# Predicted effects of nanobody edits on binding to a Toprim domain-containing protein

The target was a Toprim domain-containing protein from a Nitrospirota bacterium.

Target sequence: MKLDIEEIEYIRRIFDDLLYLNRSIPIIVEGKRDRIALKRLGLEGKIILLHRGQNIYEFCEDILKKYEKVILLIDWDKRGEQLYQKVTDLLKGHFEEYSIFRETLIRLFGKEIKEVEEIPKILREYGIFQ

Starting nanobody, numbered sequentially along the chain: DVQLVESGGGVVQPGGSLRLSCVASGYTKGPYVMGWYRQAPGKEREKVAHIAPLDITGYADSAKGRFTISRDESKNTVYLQMNSLRPEDTAAYYCRAFIIRRNVAYWGQGTLVTVSS

This is the structural model for those sequences.
């Protein structure tokens, strides 16, 4: 389904806000390809990878030692949803303001893409990003 | 600045329903997220539900299937319809407006919900 003008304007505003907030608030992604994709979109702040081999409990504890608030951009395929549920359980109280970023991407693009690394491609297809 | 006024709290028996309202005033346009939070005595404040532009909503696990957040933009009002209430839903309920660009939250003063027989 193609986006209407209201949806296009809203996604532009959401990305503007994400760019602005990322200067002071870290974004957590699954892997290097996701981080590369977000940097292509112009994000200049901290983008933190979920590391394999580190206990997810320990990862989240380390995050909270450094940051009061985080933005979660974790994939929404089957594995990503399971991971998202675990991370949100452990980071309760520290992500909820910013859940709108992932929720908007899922709402507008969830039928077309399932991974954060795909975001630059879908935005180009809609003329939102060069 | 945003002013938020909650109403609709009260005492209700288990299984009952309440509808909370939050009237917003004072702030200009712009994307923002409205939400309902609650705090029981001796516990941390927790999110219950949120509503964002395009009527994108989200719910805490404890609220799913029982609570519905909605908005009437003509009245600058956000509602929380609470059904199948349980004693553990007893709390002060707070309306919250989060202004995304400003990275700032505004809170109402709260409305008390008591679920008891």
């Amino acid at each position: 389904m193609k986006l209407d003008i209201e949806e296009i304007e809203y996604i532009r505003r959401i990305f503007d806000d994400l760019l602005y907030l990322n200067r002071s608030i870290p974004i957590i992604v699954e892997g290097k390809r996701d981080r590369i994709a977000l940097k292509r979109l112009g994000l200049e702040g901290k983008i933190i990878l979920l590391h394999r081999g580190q206990n997810i409990y320990e990862f989240c504890e380390d995050i909270l030692k450094k940051y009061e608030k985080v933005i979660l951009l974790i994939d929404w395929d089957k594995r990503g949803e399971q991971l998202y549920q675990k991370v949100t359980d452990l980071l309760k109280g520290h992500f909820e303001e910013y859940s709108i970023f992932r929720e908007t991407l899922i709402r507008l693009f969830g039928k077309e893409i399932k991974e954060v690394e795909e975001i630059p491609k879908i935005l180009r297809e809609y003329g939102i990003f060069q | 600045d945003v002013q938020l006024v909650e109403s609709g709290g009260g005492v209700v028996q288990p299984g009952g329903s309440l509808r909370l309202s939050c009237v917003a005033s004072g702030y200009t346009k712009g994307p923002y997220v409205m939400g309902w939070y609650r705090q029981a005595p001796g516990k941390e404040r927790e999110k219950v539900a949120h509503i964002a532009p395009l009527d994108i909503t989200g719910y805490a696990d404890s609220a799913k299937g029982r609570f519905t957040i909605s908005r009437d933009e003509s009245k600058n009002t956000v509602y929380l319809q609470m059904n199948s209430l349980r004693p553990e839903d007893t709390a002060a309920y707070y309306c919250r407006a989060f202004i995304i660009r400003r990275n700032v939250a505004y809170w109402g003063q709260g409305t008390l919900v008591t679920v008891s027989s």

All structures and binding effects described here were computed, and none was measured.

## CDR2 against the target helices

After the edit to tyrosine in place of Ile56, in CDR2, the binder was predicted to hold the target far more loosely than the starting design did. Ile56 had rested against target Ile100, Glu103, Thr104 and Arg107, whereas the variant could not be placed reliably. A compact aliphatic side chain probably suited this helical surface better than a long phenol. The starting sequence remained the working design.

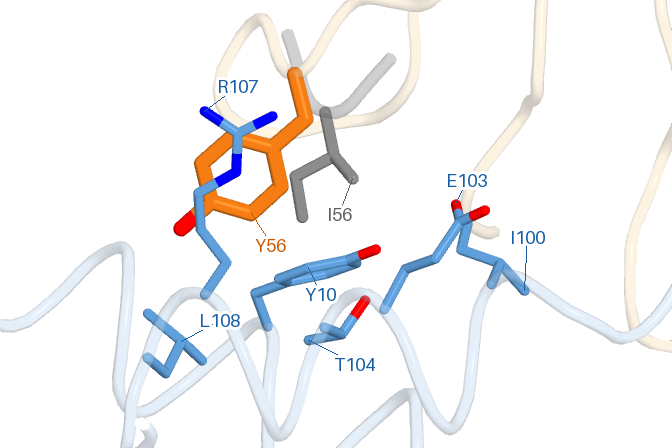
Tyrosine (orange) in place of binder Ile56 (gray), with target residues in blue, including Ile100, Glu103, Thr104 and Arg107. In every panel, a dashed line is a polar contact in that particular model; the text counts only contacts that most of the models share.

Given methionine in place of Pro53, also in CDR2, expected binding was greatly diminished. Proline had lain against target Tyr10, and no dependable binding arrangement emerged with methionine. There may have been too little room beside the ring for a long side chain.

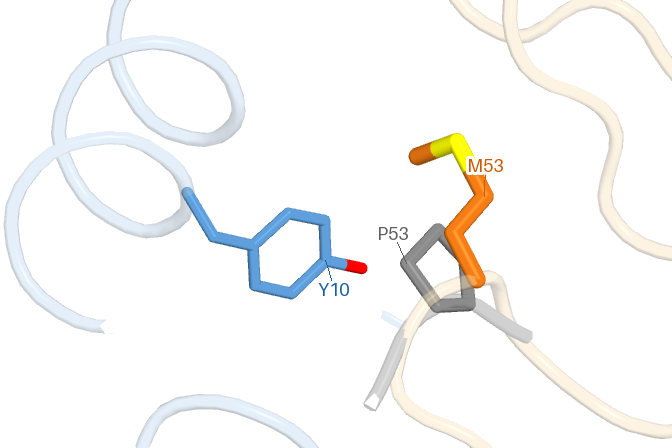
Methionine in place of binder Pro53, overlaid on the earlier design's pose beside target Tyr10.

When introduced into CDR2, serine in place of His50 severely impaired predicted binding. Histidine had formed a hydrogen bond to target Glu103. The variant's position on the target was uncertain, but serine was plausibly too short to reach that carboxylate.

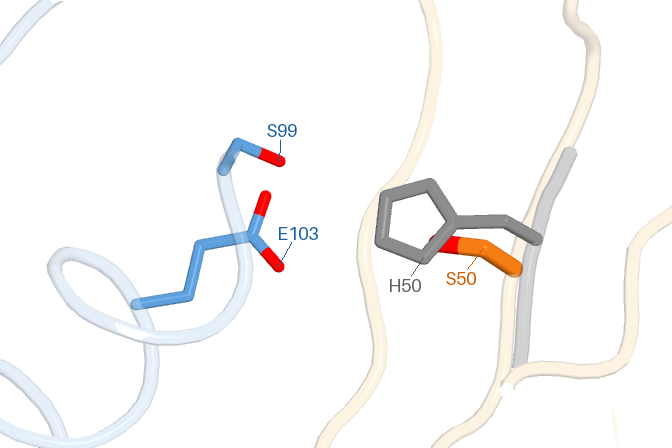
Serine in place of binder His50, with target Ser99 and Glu103.

## The CDR3 periphery

With arginine in place of Val104, in CDR3, predicted affinity increased. Neither residue made a lasting contact with the target. Elsewhere, binder Pro31 gained contact with target Tyr10, and binder Lys47 stopped packing against target Glu96. These shifts did not clearly explain the gain. The variant became the working design.

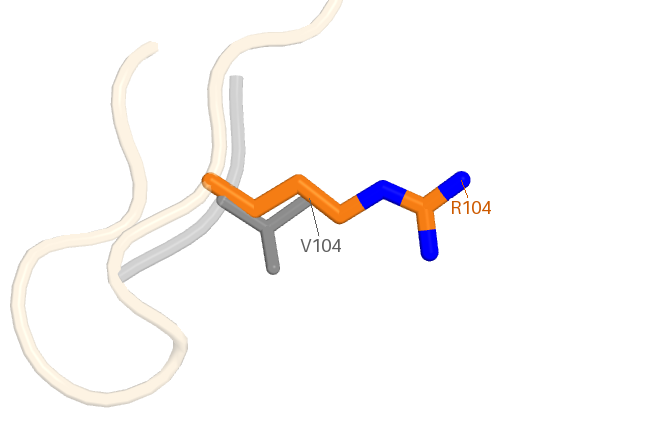
Arginine in place of binder Val104, with no target residue near enough to be drawn.

## CDR2 near target Tyr10 and Arg107

After the edit to glycine in place of Pro53, the modelled binder held the target more tightly than the working design did. Proline's packing against target Tyr10 gave way to a backbone hydrogen bond with the same residue. Glycine has no side chain and allows backbone angles that other residues disfavor, which may have let the loop settle into this bond. The edit was carried forward alongside Arg104.

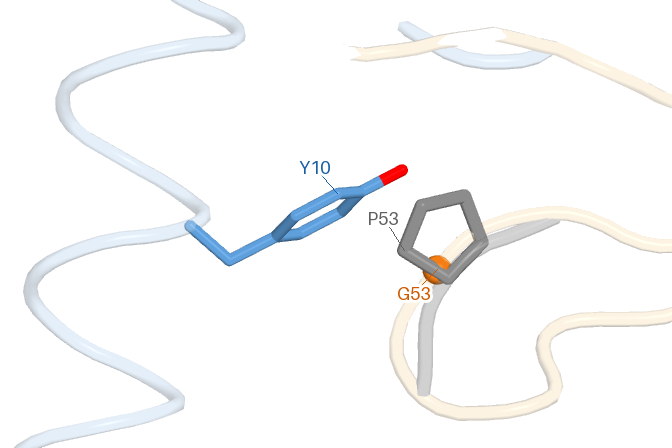
Glycine in place of binder Pro53, beside target Tyr10.

Given asparagine in place of Leu54, much weaker binding was expected. Leucine had nestled among target Glu6, Glu7, Tyr10 and Leu108 and made a backbone hydrogen bond to target Arg107. The variant had no well-defined bound position. Asparagine is similar in size but polar, suggesting that this site depended on leucine's hydrophobic surface.

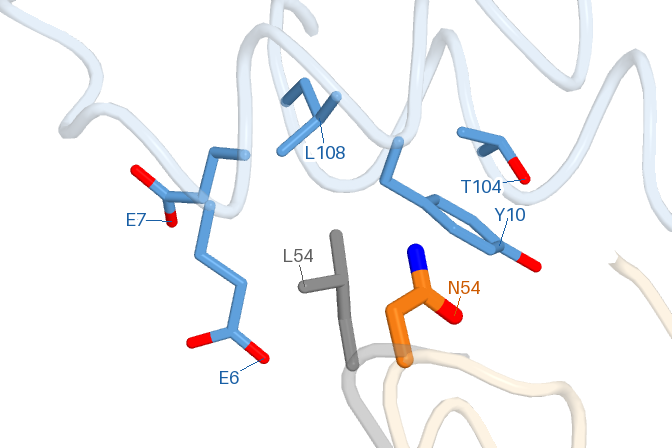
Asparagine in place of binder Leu54, overlaid on the earlier pose among target Glu6, Glu7, Tyr10, Thr104 and Leu108.

When introduced into the working design, arginine in place of Asp55 sharply impaired computed binding. Aspartate had only grazed target Arg107, and no trustworthy complex was obtained with arginine. So slight a contact did not explain the loss, although repulsion from target Arg107 or a change in loop shape may have contributed.

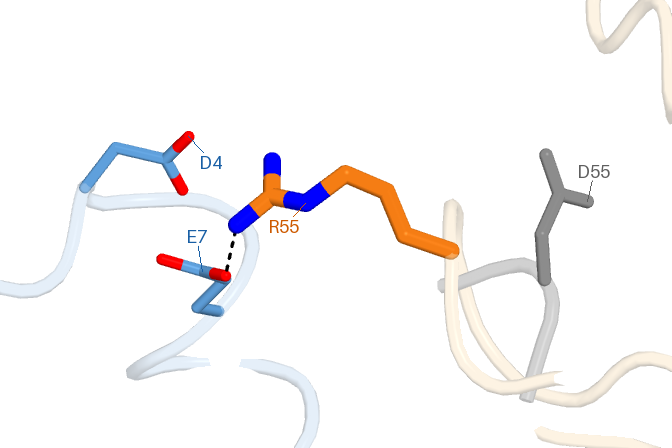
Arginine in place of binder Asp55, with target Asp4 and Glu7.

## CDR3 near target Asp17

As a result of the CDR3 edit to leucine in place of Arg101, predicted affinity decreased steeply. Leucine still touched target Asp17 and Tyr20 but could not reproduce arginine's salt bridge to Asp17. Binder Ile56 also gained contact with target Glu103. Because the packing survived, the missing charge pair was the likeliest cause of the loss.

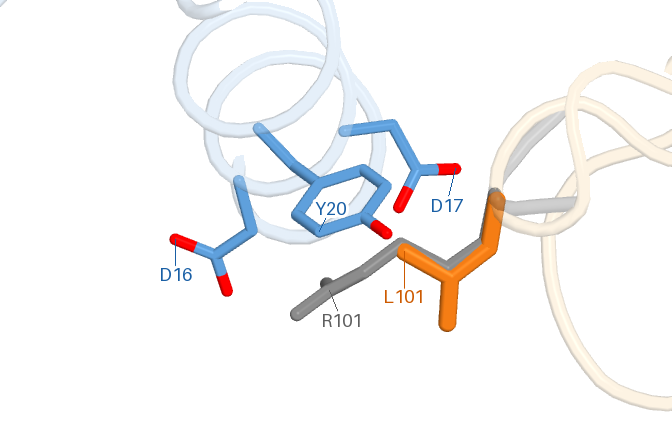
Leucine in place of binder Arg101, with target Asp16, Asp17 and Tyr20.

## CDR2 positions 53 and 56

After the edit to tryptophan in place of Ile56, the binder's predicted hold was far looser than that of the working design. There, isoleucine had contacted target Ile100, Thor104 and Arg107, of which tryptophan kept only Arg107. Hydrogen bonds from binder His50, Gly53 and Leu54 to target Glu103, Tyr10 and Arg107, respectively, also disappeared. The bulky indole appeared to unseat much of the loop.

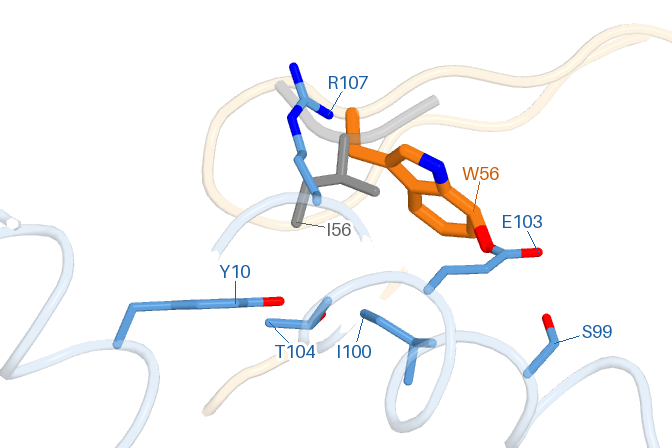
Tryptophan in place of binder Ile56, with target residues including Tyr10, Ile100, Glu103, Thor104 and Arg107.

Given tryptophan in place of Gly53, expected binding was much reduced. Tryptophan leaned against target Tyr10, but the backbone hydrogen bond was gone, and binder Leu54 lost contact with target Glu6. The new aromatic contact seemingly did not compensate.

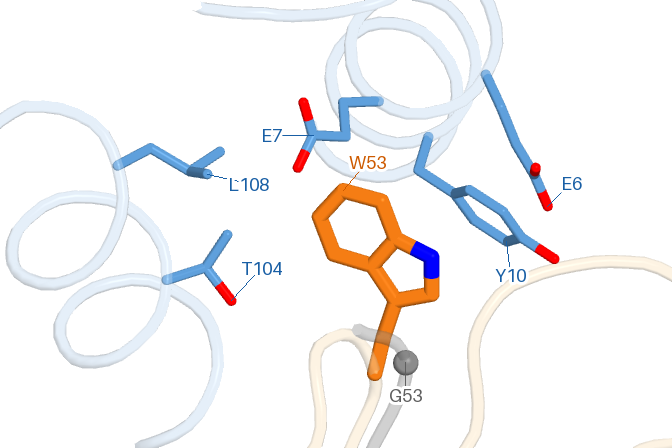
Tryptophan in place of binder Gly53, with target Glu6, Glu7, Tyr10, Thor104 and Leu108.

When introduced into the binder, phenylalanine in place of Gly53 strongly impaired modelled binding. It too traded the hydrogen bond to target Tyr10 for packing, while binder Leu54 lost contact with both target Glu6 and Tyr10. The ring may have competed with the neighboring leucine for the same surface.

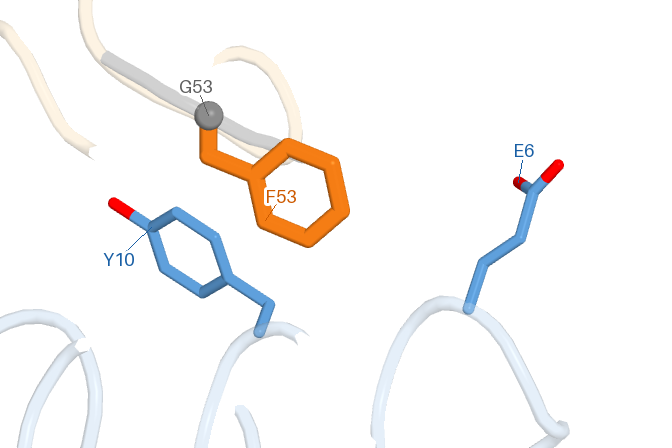
Phenylalanine in place of binder Gly53, with target Glu6 and Tyr10.

With asparagine in place of Ile56, computed affinity fell sharply. Isoleucine had packed against target Ile100, Thor104 and Arg107, whereas the variant's contacts could not be assigned with confidence. Together with the tyrosine and tryptophan variants, this suggested that the position needed both modest size and hydrophobic character.

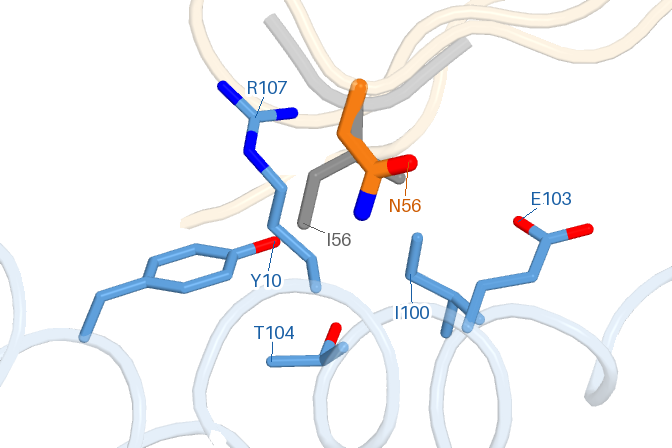
Asparagine in place of binder Ile56, overlaid on the earlier pose near target Tyr10, Ile100, Glu103, Thor104 and Arg107.

## Around target Tyr98 and Tyr10

After the CDR3 edit to tryptophan in place of Phe98, the binder was predicted to hold on more loosely than the working design did. Tryptophan kept phenylalanine's contacts with target Glu97 and Tyr98 and also reached target Leu21 and Phe101, while binder Pro31 lost contact with target Ile14. The larger ring may have gained its wider reach by shifting the binder's seating.

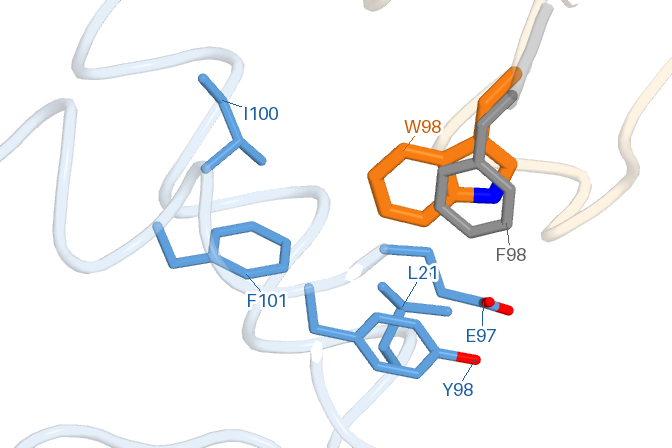
Tryptophan in place of binder Phe98, with target Leu21, Glu97, Tyr98, Ile100 and Phe101.

Given serine in place of Gly53, in CDR2, binding was expected to be far weaker. Serine touched target Tyr10 without the backbone hydrogen bond. Binder Leu54 lost its backbone bond to target Arg107, and binder Asn103 no longer packed against target Tyr98. Even a small side chain was costly, suggesting that glycine's backbone freedom mattered as well as its size.

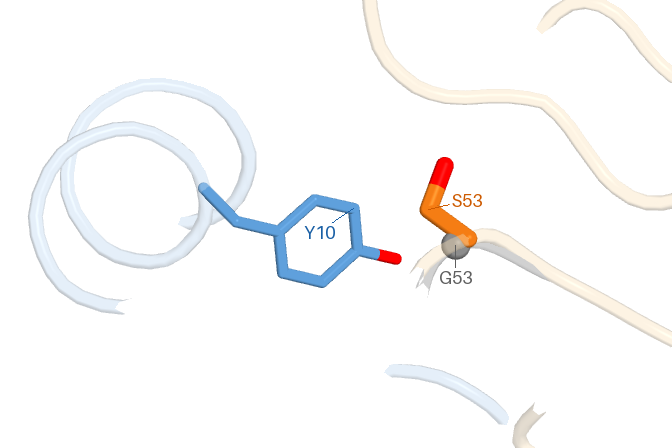
Serine in place of binder Gly53, beside target Tyr10.

When introduced into CDR3, leucine in place of Asn103 greatly impaired predicted binding. Asparagine had touched target Leu21 and Tyr98 and formed a hydrogen bond to the latter. Leucine lay against target Tyr20 and Leu21 instead, while binder Pro31 parted from target Ile14 and binder Ile100 from target Phe101. The hydrogen bond had probably helped to hold CDR3 in position.

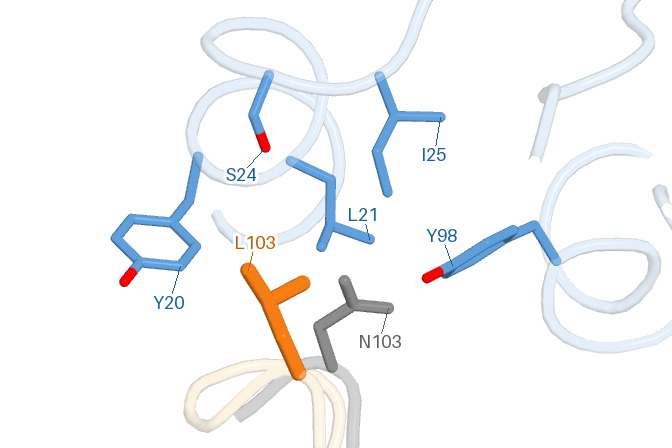
Leucine in place of binder Asn103, with target Tyr20, Leu21, Ser24, Ile25 and Tyr98.

## The interface as a whole

The best design carried glycine in place of Pro53 and arginine in place of Val104. It was predicted to bind far better than the starting nanobody, and its interface was modelled with confidence.

Final sequence: DVQLVESGGGVVQPGGSLRLSCVASGYTKGPYVMGWYRQAPGKEREKVAHIAGLDITGYADSAKGRFTISRDESKNTVYLQMNSLRPEDTAAYYCRAFIIRRNRAYWGQGTLVTVSS

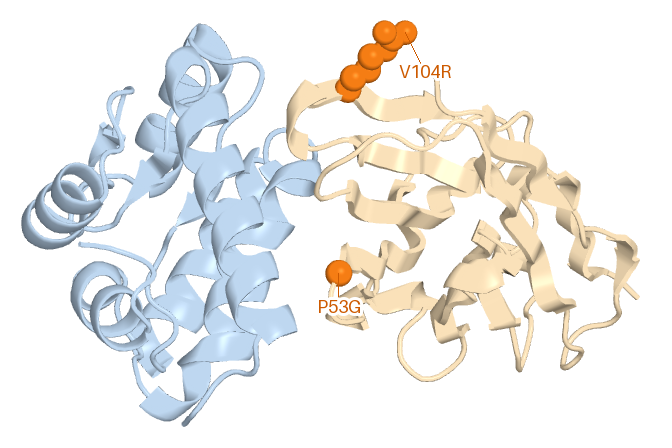
The final complex, with the target in pale blue, the binder in pale orange and the edited positions, Gly53 and Arg104, as orange spheres.

In CDR2, the predictions favored a close fit to the target helices. This meant histidine at position 50 to bond with target Glu103, and glycine at 53 for a backbone bond to target Tyr10. Medium-sized aliphatic residues supplied the packing: leucine at 54 against target Tyr10 and Leu108, and isoleucine at 56 against target Ile100, Thor104 and Arg107.

In CDR3, they favored phenylalanine over tryptophan at 98, a positive charge at 101 to pair with target Asp17, and asparagine at 103 to bond with target Tyr98. Binder Asp55 and Arg104 were also preferred, for reasons the contacts left unclear. Other contacts were not tested by edits, including the salt bridges from binder Lys47 and Arg96 to target Glu96 and Glu97, respectively.

The predictions argued against shortening binder His50, adding a side chain at 53, placing polar residues at 54 or 56, placing aromatic rings at 56, and reversing the charge at 55. They also disfavored trading the salt bridge at 101 or the hydrogen bond at 103 for hydrophobic contact alone.